Nanobody design against a bacterial large polyvalent protein associated domain-containing protein

Target sequence: MKFVIQGLKYDTDKMKKIANVKKWYETNSPLVKAIYGNREVGTTYDCELWRSEKGNWLLTHTEDYNKKVGHAITEEEAKSLLMRYAPDIYETEFEEIPEA

Starting nanobody, numbered sequentially rather than by an antibody scheme: EVQLVESGGGLVQPGGSLRLSCAASGRTSSIFIMGWFRQAPGQEREFVALIRTSDGYADYSDSAKGRFTISRDNAKNTVYLQMNSLKPEDTGVYFCAANLLGSLNLDYWGQGTQVTVSS

Modelled complex:
Amino acid sequence: MKFVIQGLKYDTDKMKKIANVKKWYETNSPLVKAIYGNREVGTTYDCELWRSEKGNWLLTHTEDYNKKVGHAITEEEAKSLLMRYAPDIYETEFEEIPEA
Amino acid sequence: EVQLVESGGGLVQPGGSLRLSCAASGRTSSIFIMGWFRQAPGQEREFVALIRTSDGYADYSDSAKGRFTISRDNAKNTVYLQMNSLKPEDTGVYFCAANLLGSLNLDYWGQGTQVTVSS
């Protein structure tokens, strides 16, 4: 998968897949937004989290009709997703999570 | 796959009327919502009206209420926008749009038809 986001190329063939995570995204359909009024409309996607050699993070998922979507995210968001969905991978990539 | 073709745009004086048509073709049996958006030069595309195909429920933007009426001919897969009491502020390109049942993010769009309201 290849994306251009904020002037940077993201090529998953050149990136490391770090984890499977989940993320909710609002619809970007103006018609769907119009019929449901003020209600937030969206769904939770199964996402893949990727890291480049330069330390940039990419979150990918699939939308309707097999459309591939990529989001550039911050390291702070990547850490939050890993703590929630893949804590063992978080500890491998960053630091041990403290005992309660 | 759905194709949408708008027609009926043109030049009209303030206070006049126009009727826009949007003919749908392709996989039209799956269409859940059809609607109209408009875009003036230098502005973002704005919602005008929608109709739900299952029951004919219609909704309108505040600027369209009381002046515009959306309707649908189920047999022809065609949606109409009757525009009355037109104002210069209604000038723009009018786009037809359709959303399929079960689709969250994919809308189909027509090429647009120009409406110009001027003396």
């Amino acid at each position: 998968m290849k994306f251009v986001i904020q002037g940077l190329k993201y090529d998953t063939d050149k990136m490391k897949k770090i984890a499977n995570v989940k993320k909710w995204y609002e619809t970007n359909s103006p018609l769907v937004k119009a019929i449901y009024g003020n209600r937030e409309v969206g769904t939770t996607y199964d996402c893949e989290l990727w890291r480049s050699e330069k330390g940039n993070w990419l979150l990918t998922h699939t939308e309707d009709y097999n459309k591939k979507v990529g989001h550039a995210i911050t390291e702070e968001e990547a850490k939050s997703l890993l703590m929630r969905y893949a804590p063992d991978i978080y500890e491998t990539e960053f630091e041990e999570i403290p005992e309660a | 796959e759905v194709q949408l073709v708008e027609s009926g745009g043109g030049l009209v004086q303030p206070g006049g009327s126009l009727r826009l048509s949007c003919a749908a073709s392709g996989r039209t049996s799956s269409i859940f919502i059809m609607g109209w958006f408009r875009q003036a030069p230098g502005q973002e595309r704005e919602f005008v009206a929608l109709i739900r195909t299952s029951d004919g429920y219609a909704d309108y933007s505040d600027s369209a209420k009381g002046r515009f009426t959306i309707s649908r001919d189920n047999a022809k897969n065609t949606v109409y926008l009757q525009m009355n009491s037109l104002k210069p502020e209604d000038t723009g390109v009018y786009f037809c749009a359709a959303n399929l049942l079960g689709s969250l993010n994919l809308d189909y769009w027509g090429q647009g038809t120009q409406v110009t309201v001027s003396s």

All structures and outcomes here are computed predictions, with no measurement of binding behind them.

What happens when the starting nanobody, the first incumbent, takes p.Thr53Ala, p.Gly102Leu, p.Leu104Pro and p.Leu106Phe? The set is predicted to be damaging, and the candidate has no reliable placement. In the incumbent's CDR3, Leu104 makes backbone hydrogen bonds to target Thr27 and Asp64, and Leu106 rests against target Tyr65. Proline lacks a backbone NH and restricts the loop, a possible cause among several.

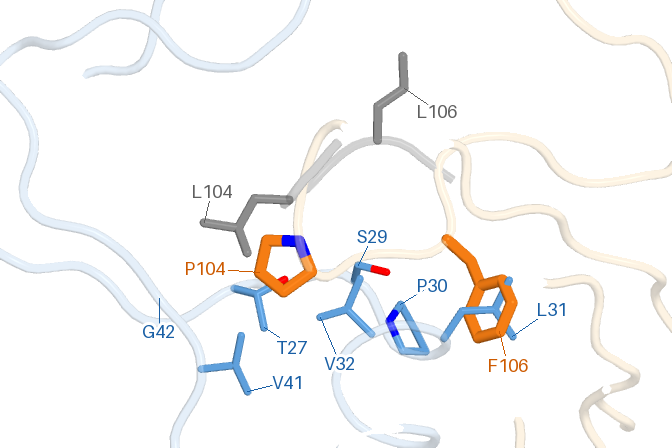
Changes p.Leu104Pro and p.Leu106Phe, overlaid on the incumbent's pose near target Thr27, Val32 and Gly42, with old side chains gray, new ones orange and target residues blue. These views use one predicted model apiece and draw its polar contacts as dashes; the description keeps to bonds found in a majority of the models.

How does a candidate with p.Phe32Leu, p.Ile33Val, p.Thr53Leu and p.Leu106Phe fare? It is computed to be unfavorable, with an uncertain pose. Binder Phe32 and Thr53 have no stable contacts to lose, but Ile33 in CDR1 lies against target Leu31 and Ile35. Valine may cover that hydrophobic patch less fully, while phenylalanine may crowd target Tyr65.

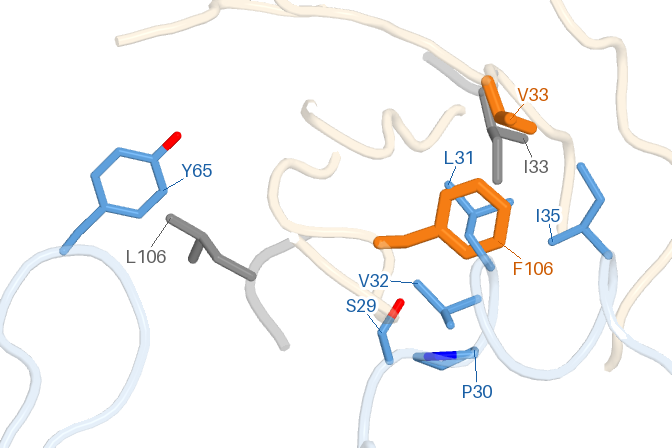
Changes p.Leu106Phe and p.Ile33Val, overlaid on the incumbent's pose beside target Leu31, Ile35 and Tyr65.

What about p.Asp59Phe in CDR2 with p.Ala97Ser at the base of CDR3? The pair is expected to hurt, and its placement is unresolved. The original residues only graze target Ala34 and Leu31, respectively, so the contacts do not explain the result.

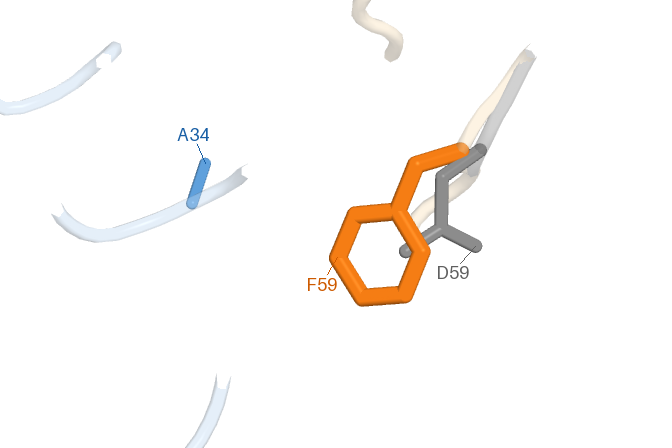
Change p.Asp59Phe, overlaid on the incumbent's pose beside target Ala34.

What follows from p.Ile33Leu, p.Gly102Thr, p.Asn105Ser and p.Asp107Trp? Together they are predicted to be severely damaging, leaving no dependable pose. The incumbent's Asn105 hydrogen bonds to target Asn28, Tyr45 and Asp64, and its Asp107 to target Ser29. A shorter serine and a bulky tryptophan probably cannot reproduce this polar network.

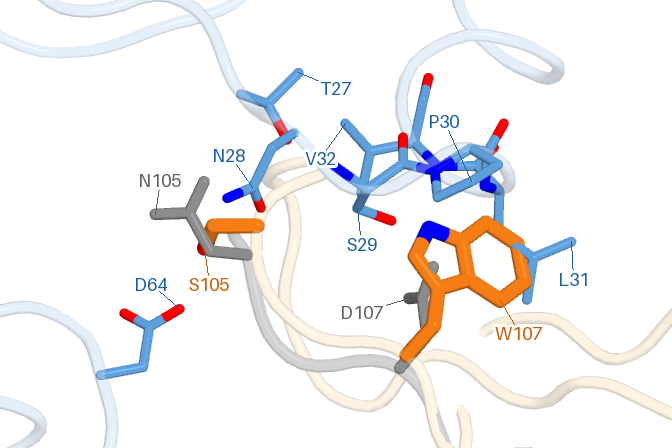
Changes p.Asn105Ser and p.Asp107Trp, overlaid on the incumbent's pose near target Asn28, Ser29 and Asp64.

Where do p.Gly35Ser, p.Asp59Glu, p.Ala98Val and p.Leu104Ile lead? The combination is computed to be unfavorable and cannot be placed with confidence. Binder Gly35 and Ala98 skim target Leu31, and may have little room to grow. Leu104 fits against target Thr27, Gly42 and Thr43, where isoleucine, which branches nearer the backbone, could sit differently.

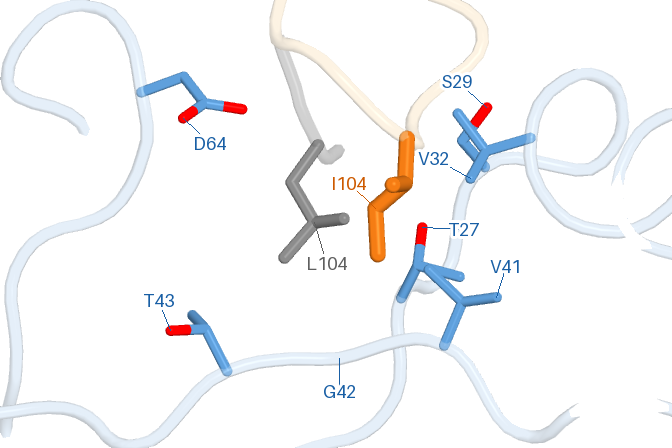
Change p.Leu104Ile, overlaid on the incumbent's pose near target Thr27, Gly42 and Thr43.

How does the nanobody respond to p.Ile33Thr, p.Arg52Pro, p.Leu104Lys and p.Asp107Phe? These are expected to hurt badly, and no trustworthy pose emerges. Binder Ile33 and Arg52 both lean on target Ile35, which a small polar threonine and a rigid proline would probably cover poorly. Lysine also puts charge in place of Leu104's hydrocarbon, and phenylalanine cannot supply Asp107's side-chain hydrogen bond to target Ser29.

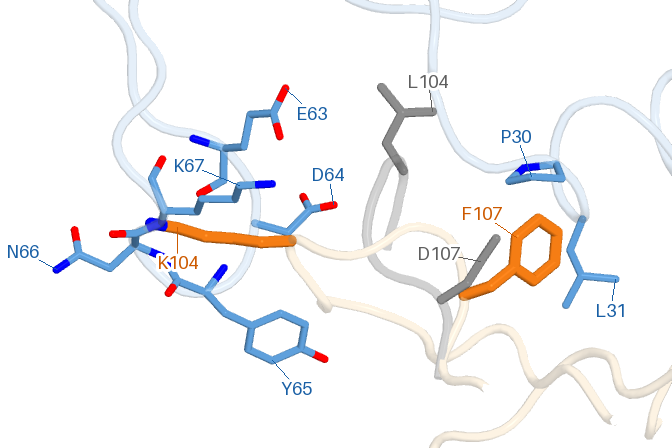
Changes p.Leu104Lys and p.Asp107Phe, overlaid on the incumbent's pose near target Pro30, Asp64 and Tyr65.

What is the effect of p.Leu50Glu with p.Ser103Leu? It is predicted to be damaging, with the binding geometry left uncertain. Leu50 in CDR2 meets target Ala34 and Ile35, a nonpolar surface that offers glutamate no charge partner. Ser103 in CDR3 hydrogen bonds to target Asp64, which a leucine side chain cannot do. Either mismatch could be responsible.

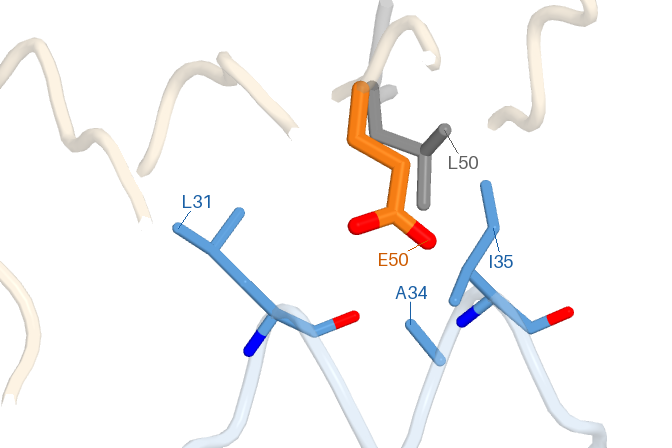
Change p.Leu50Glu beside target Leu31, Ala34 and Ile35.

What comes of p.Leu50Val, p.Ala97Ser, p.Leu101Arg and p.Leu106Thr? The set is predicted to be advantageous, and this candidate becomes the incumbent with all four changes. Val50 keeps the contacts with target Ala34 and Ile35, while Thr106 stays against target Tyr65 and adds a backbone hydrogen bond to target Asp64. Ser97 remains marginal and Arg101 makes no lasting contact. Binder Ile33 now also reaches target Val32, and binder Tyr57 reaches target Ile35. Smaller side chains may let the surfaces settle together, though no change is tested alone.

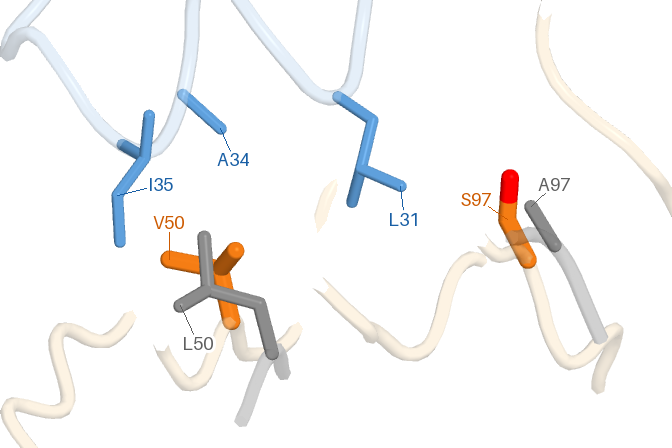
Changes p.Leu50Val and p.Ala97Ser near target Leu31, Ala34 and Ile35.

How do p.Leu104Gln and p.Tyr108Lys compare with this incumbent? They are computed to be unfavorable. Gln104 retains the backbone hydrogen bond to target Thr27 but loses the one to Asp64, along with leucine's snug fit against target Thr27, Gly42 and Thr43. Lys108, like the tyrosine, only brushes target Tyr65. Binder Asn105 gains a hydrogen bond to target Glu63, but framework Trp109 leaves target Pro30. The lost nonpolar contact plausibly outweighs the new bond.

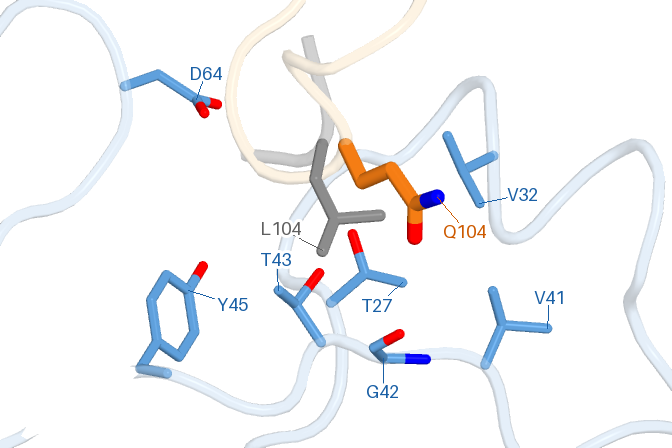
Change p.Leu104Gln near target Thr27, Gly42, Thr43 and Asp64.

What if the incumbent takes p.Val50Leu and p.Asn99Ile? The pair is expected to hurt greatly, and the pose becomes unreliable. Val50 sits against target Ala34 and Ile35, and Asn99 in CDR3 against target Leu31. The starting nanobody accommodates Leu50, so suspicion falls partly on replacing the polar Asn99, but the two effects cannot be separated.

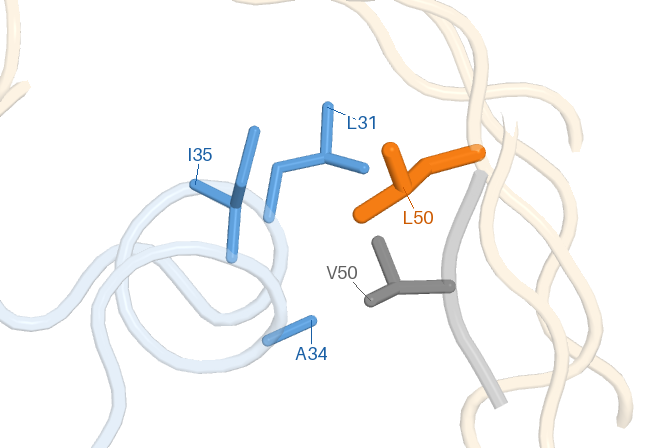
Change p.Val50Leu beside target Leu31, Ala34 and Ile35.

What do p.Ile33Trp, p.Met34Val, p.Val50Phe and p.Asn99Met do? They are predicted to be damaging. Trp33 keeps target Ile35 but gives up Leu31 and Val32. Phe50 holds valine's contacts, Met99 moves from target Leu31 to Val32, and Val34 loses a faint touch on Leu31. Binder Tyr57 and Leu104 also shed contacts, although Asn105 and Tyr108 gain some. The larger side chains seem to displace the target helix rather than cover more of it.

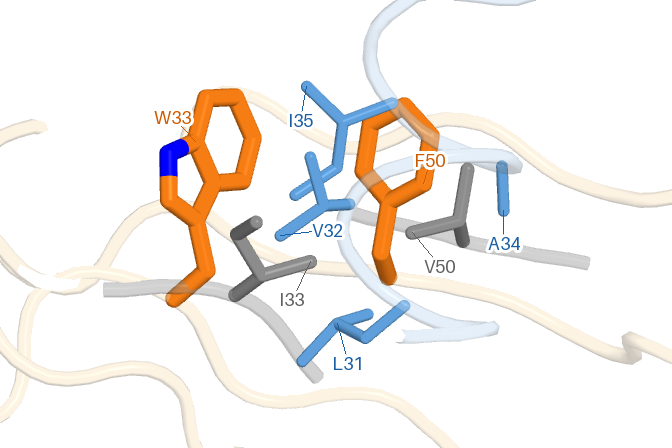
Changes p.Val50Phe and p.Ile33Trp beside target Leu31, Val32, Ala34 and Ile35.

What results from p.Gly102Ser and p.Ser103Asp in CDR3? They are computed to be strongly favorable, and both pass into a new incumbent. Where Ser103 hydrogen bonded only to target Asp64, Asp103 bonds to target Tyr45 and the Asp64 backbone, nestling against both residues and Glu63. A carboxylate accepts hydrogen bonds well, which apparently offsets repulsion from those acidic neighbors. Ser102 only grazes target Thr43 and Tyr45, but may stiffen the loop.

The rest of the interface shifts too. Binder Phe32 gains contact with target Tyr36, Arg52 hydrogen bonds to that tyrosine, and Val50 trades target Ala34 for Leu31. Binder Asn99 leaves target Leu31, and Leu104 no longer rests on target Thr43.

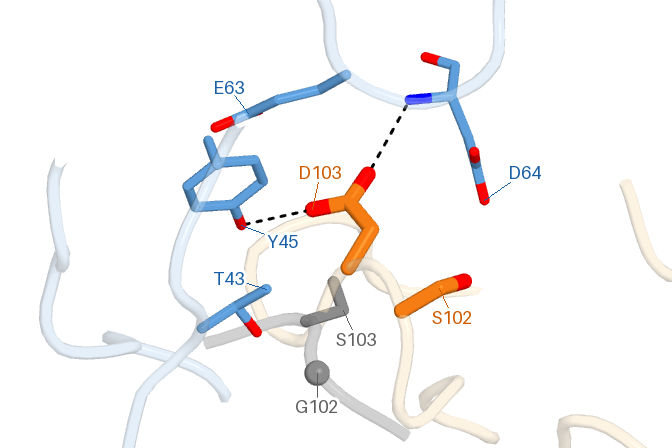
Changes p.Ser103Asp and p.Gly102Ser near target Thr43, Tyr45, Glu63 and Asp64, with the earlier binder overlaid on the new pose.

How do p.Asp103Ser and p.Leu104Pro play out? The prediction is that they are highly damaging. Ser103 makes a hydrogen bond to target Asp64 but loses aspartate's hold on Tyr45 and Glu63. Pro104 keeps the backbone bond to target Thr27, but merely touches Thr43 instead of bonding to it and loses leucine's fit against Thr27 and Gly42. New contacts from binder Asn105 to target Tyr25 and Tyr45 apparently cannot compensate.

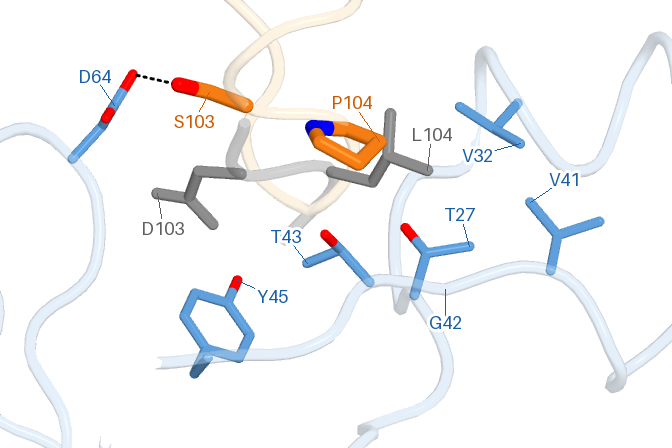
Changes p.Leu104Pro and p.Asp103Ser near target Thr27, Thr43, Tyr45 and Asp64.

And p.Ser102Asp with p.Asp107Lys? This pairing is expected to hurt. Asp102 is as peripheral as the serine, while Lys107 exchanges contact with target Ser29 for Asn28 and Pro30, hydrogen bonding to Asn28. The binder's N-terminus gains backbone bonds to target Asp64 and Tyr65, and binder Asn105 leaves target Thr27. With so much gained, the contacts offer no clear explanation.

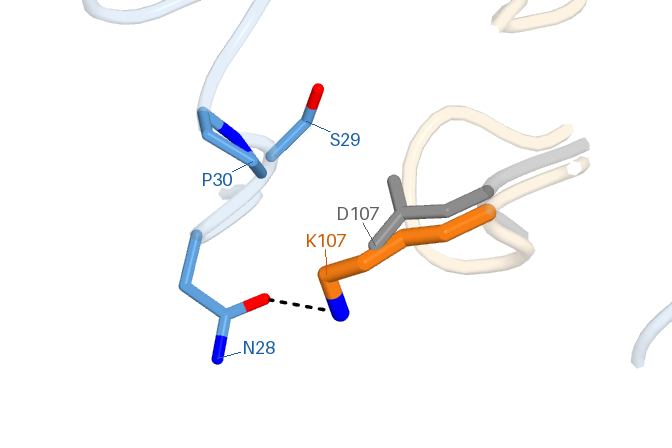
Change p.Asp107Lys beside target Asn28, Ser29 and Pro30.

What is the outcome of p.Ala98Val and p.Leu104Gln? They are computed to be very unfavorable. Val98, like alanine, only skims target Leu31. Gln104 preserves the backbone bonds to target Thr27 and Thr43 but loses the close fit against Thr27 and Gly42. Binder Asn99 loses a hydrogen bond to target Ser29 and Asp103 leaves target Glu63, while Ile33 and Asn105 gain contacts. Both candidates with Gln104 lose leucine's nonpolar contacts, suggesting that the side chain matters as well as the backbone.

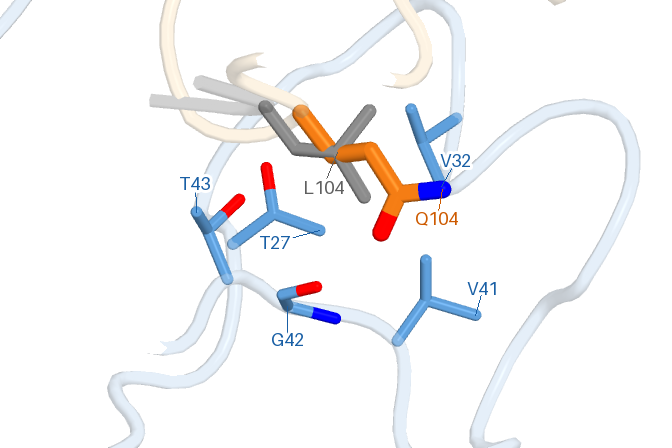
Change p.Leu104Gln near target Thr27, Gly42 and Thr43.

What happens with p.Phe32Leu, p.Val50Leu, p.Asp103Ser and p.Thr106Leu? The set is predicted to be severely damaging and has no credible placement. It alters Phe32 at target Tyr36, Val50 at target Leu31 and Ile35, and Asp103 and Thr106 around target Asp64. The last three changes restore starting residues, so undoing earlier gains is a likely explanation, though their shares are unknown.

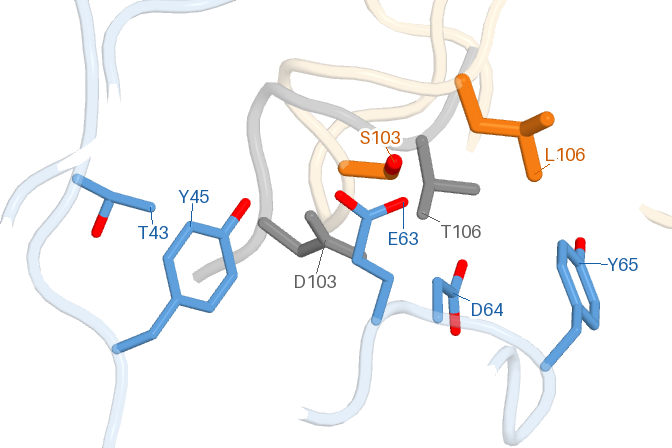
Changes p.Asp103Ser and p.Thr106Leu near target Tyr45, Glu63, Asp64 and Tyr65.

How does a candidate carrying p.Val50Phe and p.Ser102His fare? These changes are expected to hurt considerably. Phe50 keeps target Ile35 but loses Leu31, and His102 only brushes target Thr43 and Asp64. Despite gains by binder Val2, Leu104 and Asn105, the helix contacts thin out: binder Ile33 leaves target Val32, Tyr57 leaves target Ile35, and Arg52 loses its bond to target Tyr36. The aromatic ring at 50 may be too large for this space.

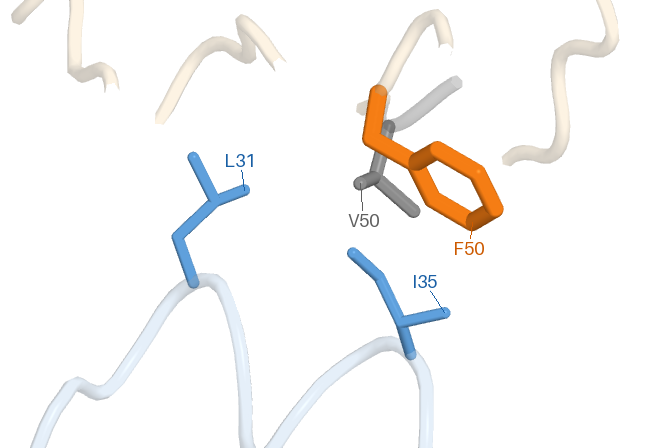
Change p.Val50Phe beside target Leu31 and Ile35.

The best design overall carries p.Leu50Val, p.Ala97Ser, p.Leu101Arg, p.Gly102Ser, p.Ser103Asp and p.Leu106Thr. Together they are predicted to be highly advantageous relative to the start, and the interface is modelled with confidence.

Final sequence: EVQLVESGGGLVQPGGSLRLSCAASGRTSSIFIMGWFRQAPGQEREFVAVIRTSDGYADYSDSAKGRFTISRDNAKNTVYLQMNSLKPEDTGVYFCSANLRSDLNTDYWGQGTQVTVSS

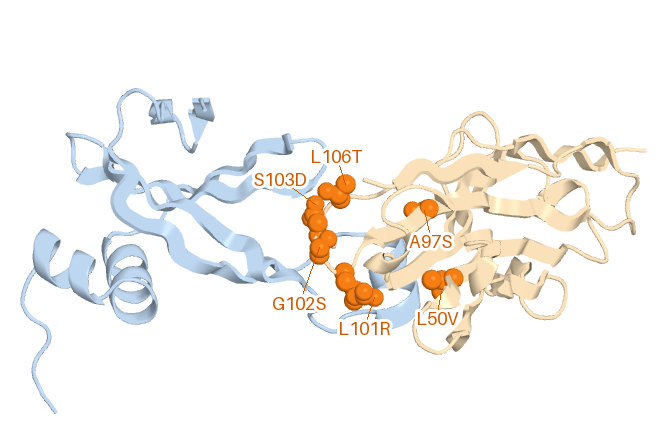
The final complex, with the target pale blue, the binder pale orange and side chains that differ from the start as orange spheres.

Against the target's helical patch from Pro30 to Tyr36, the predictions favor a close hydrophobic fit. Binder Ile33 and a compact Val50 cover target Leu31 and Ile35, supported by framework Phe37 and Phe47 and by Tyr57. At target Tyr36, binder Phe32 supplies an aromatic contact and Arg52 a hydrogen bond.

In CDR3, the predictions favor Asp103 bonding to target Tyr45 and the Asp64 backbone, and Leu104 combining backbone bonds with a nonpolar fit at target Thr27 and Gly42. Small polar residues complete the loop: Asn99 and Asp107 at target Ser29, Asn105 bonding to target Glu26 and Tyr45, and Thr106, alongside Tyr108, at target Asp64 and Tyr65.

The predictions argue against tryptophan at binder position 33, phenylalanine or glutamate at 50, a return to serine at 103, and replacing Leu104. Every candidate combines changes, so these preferences are inferences rather than isolated effects.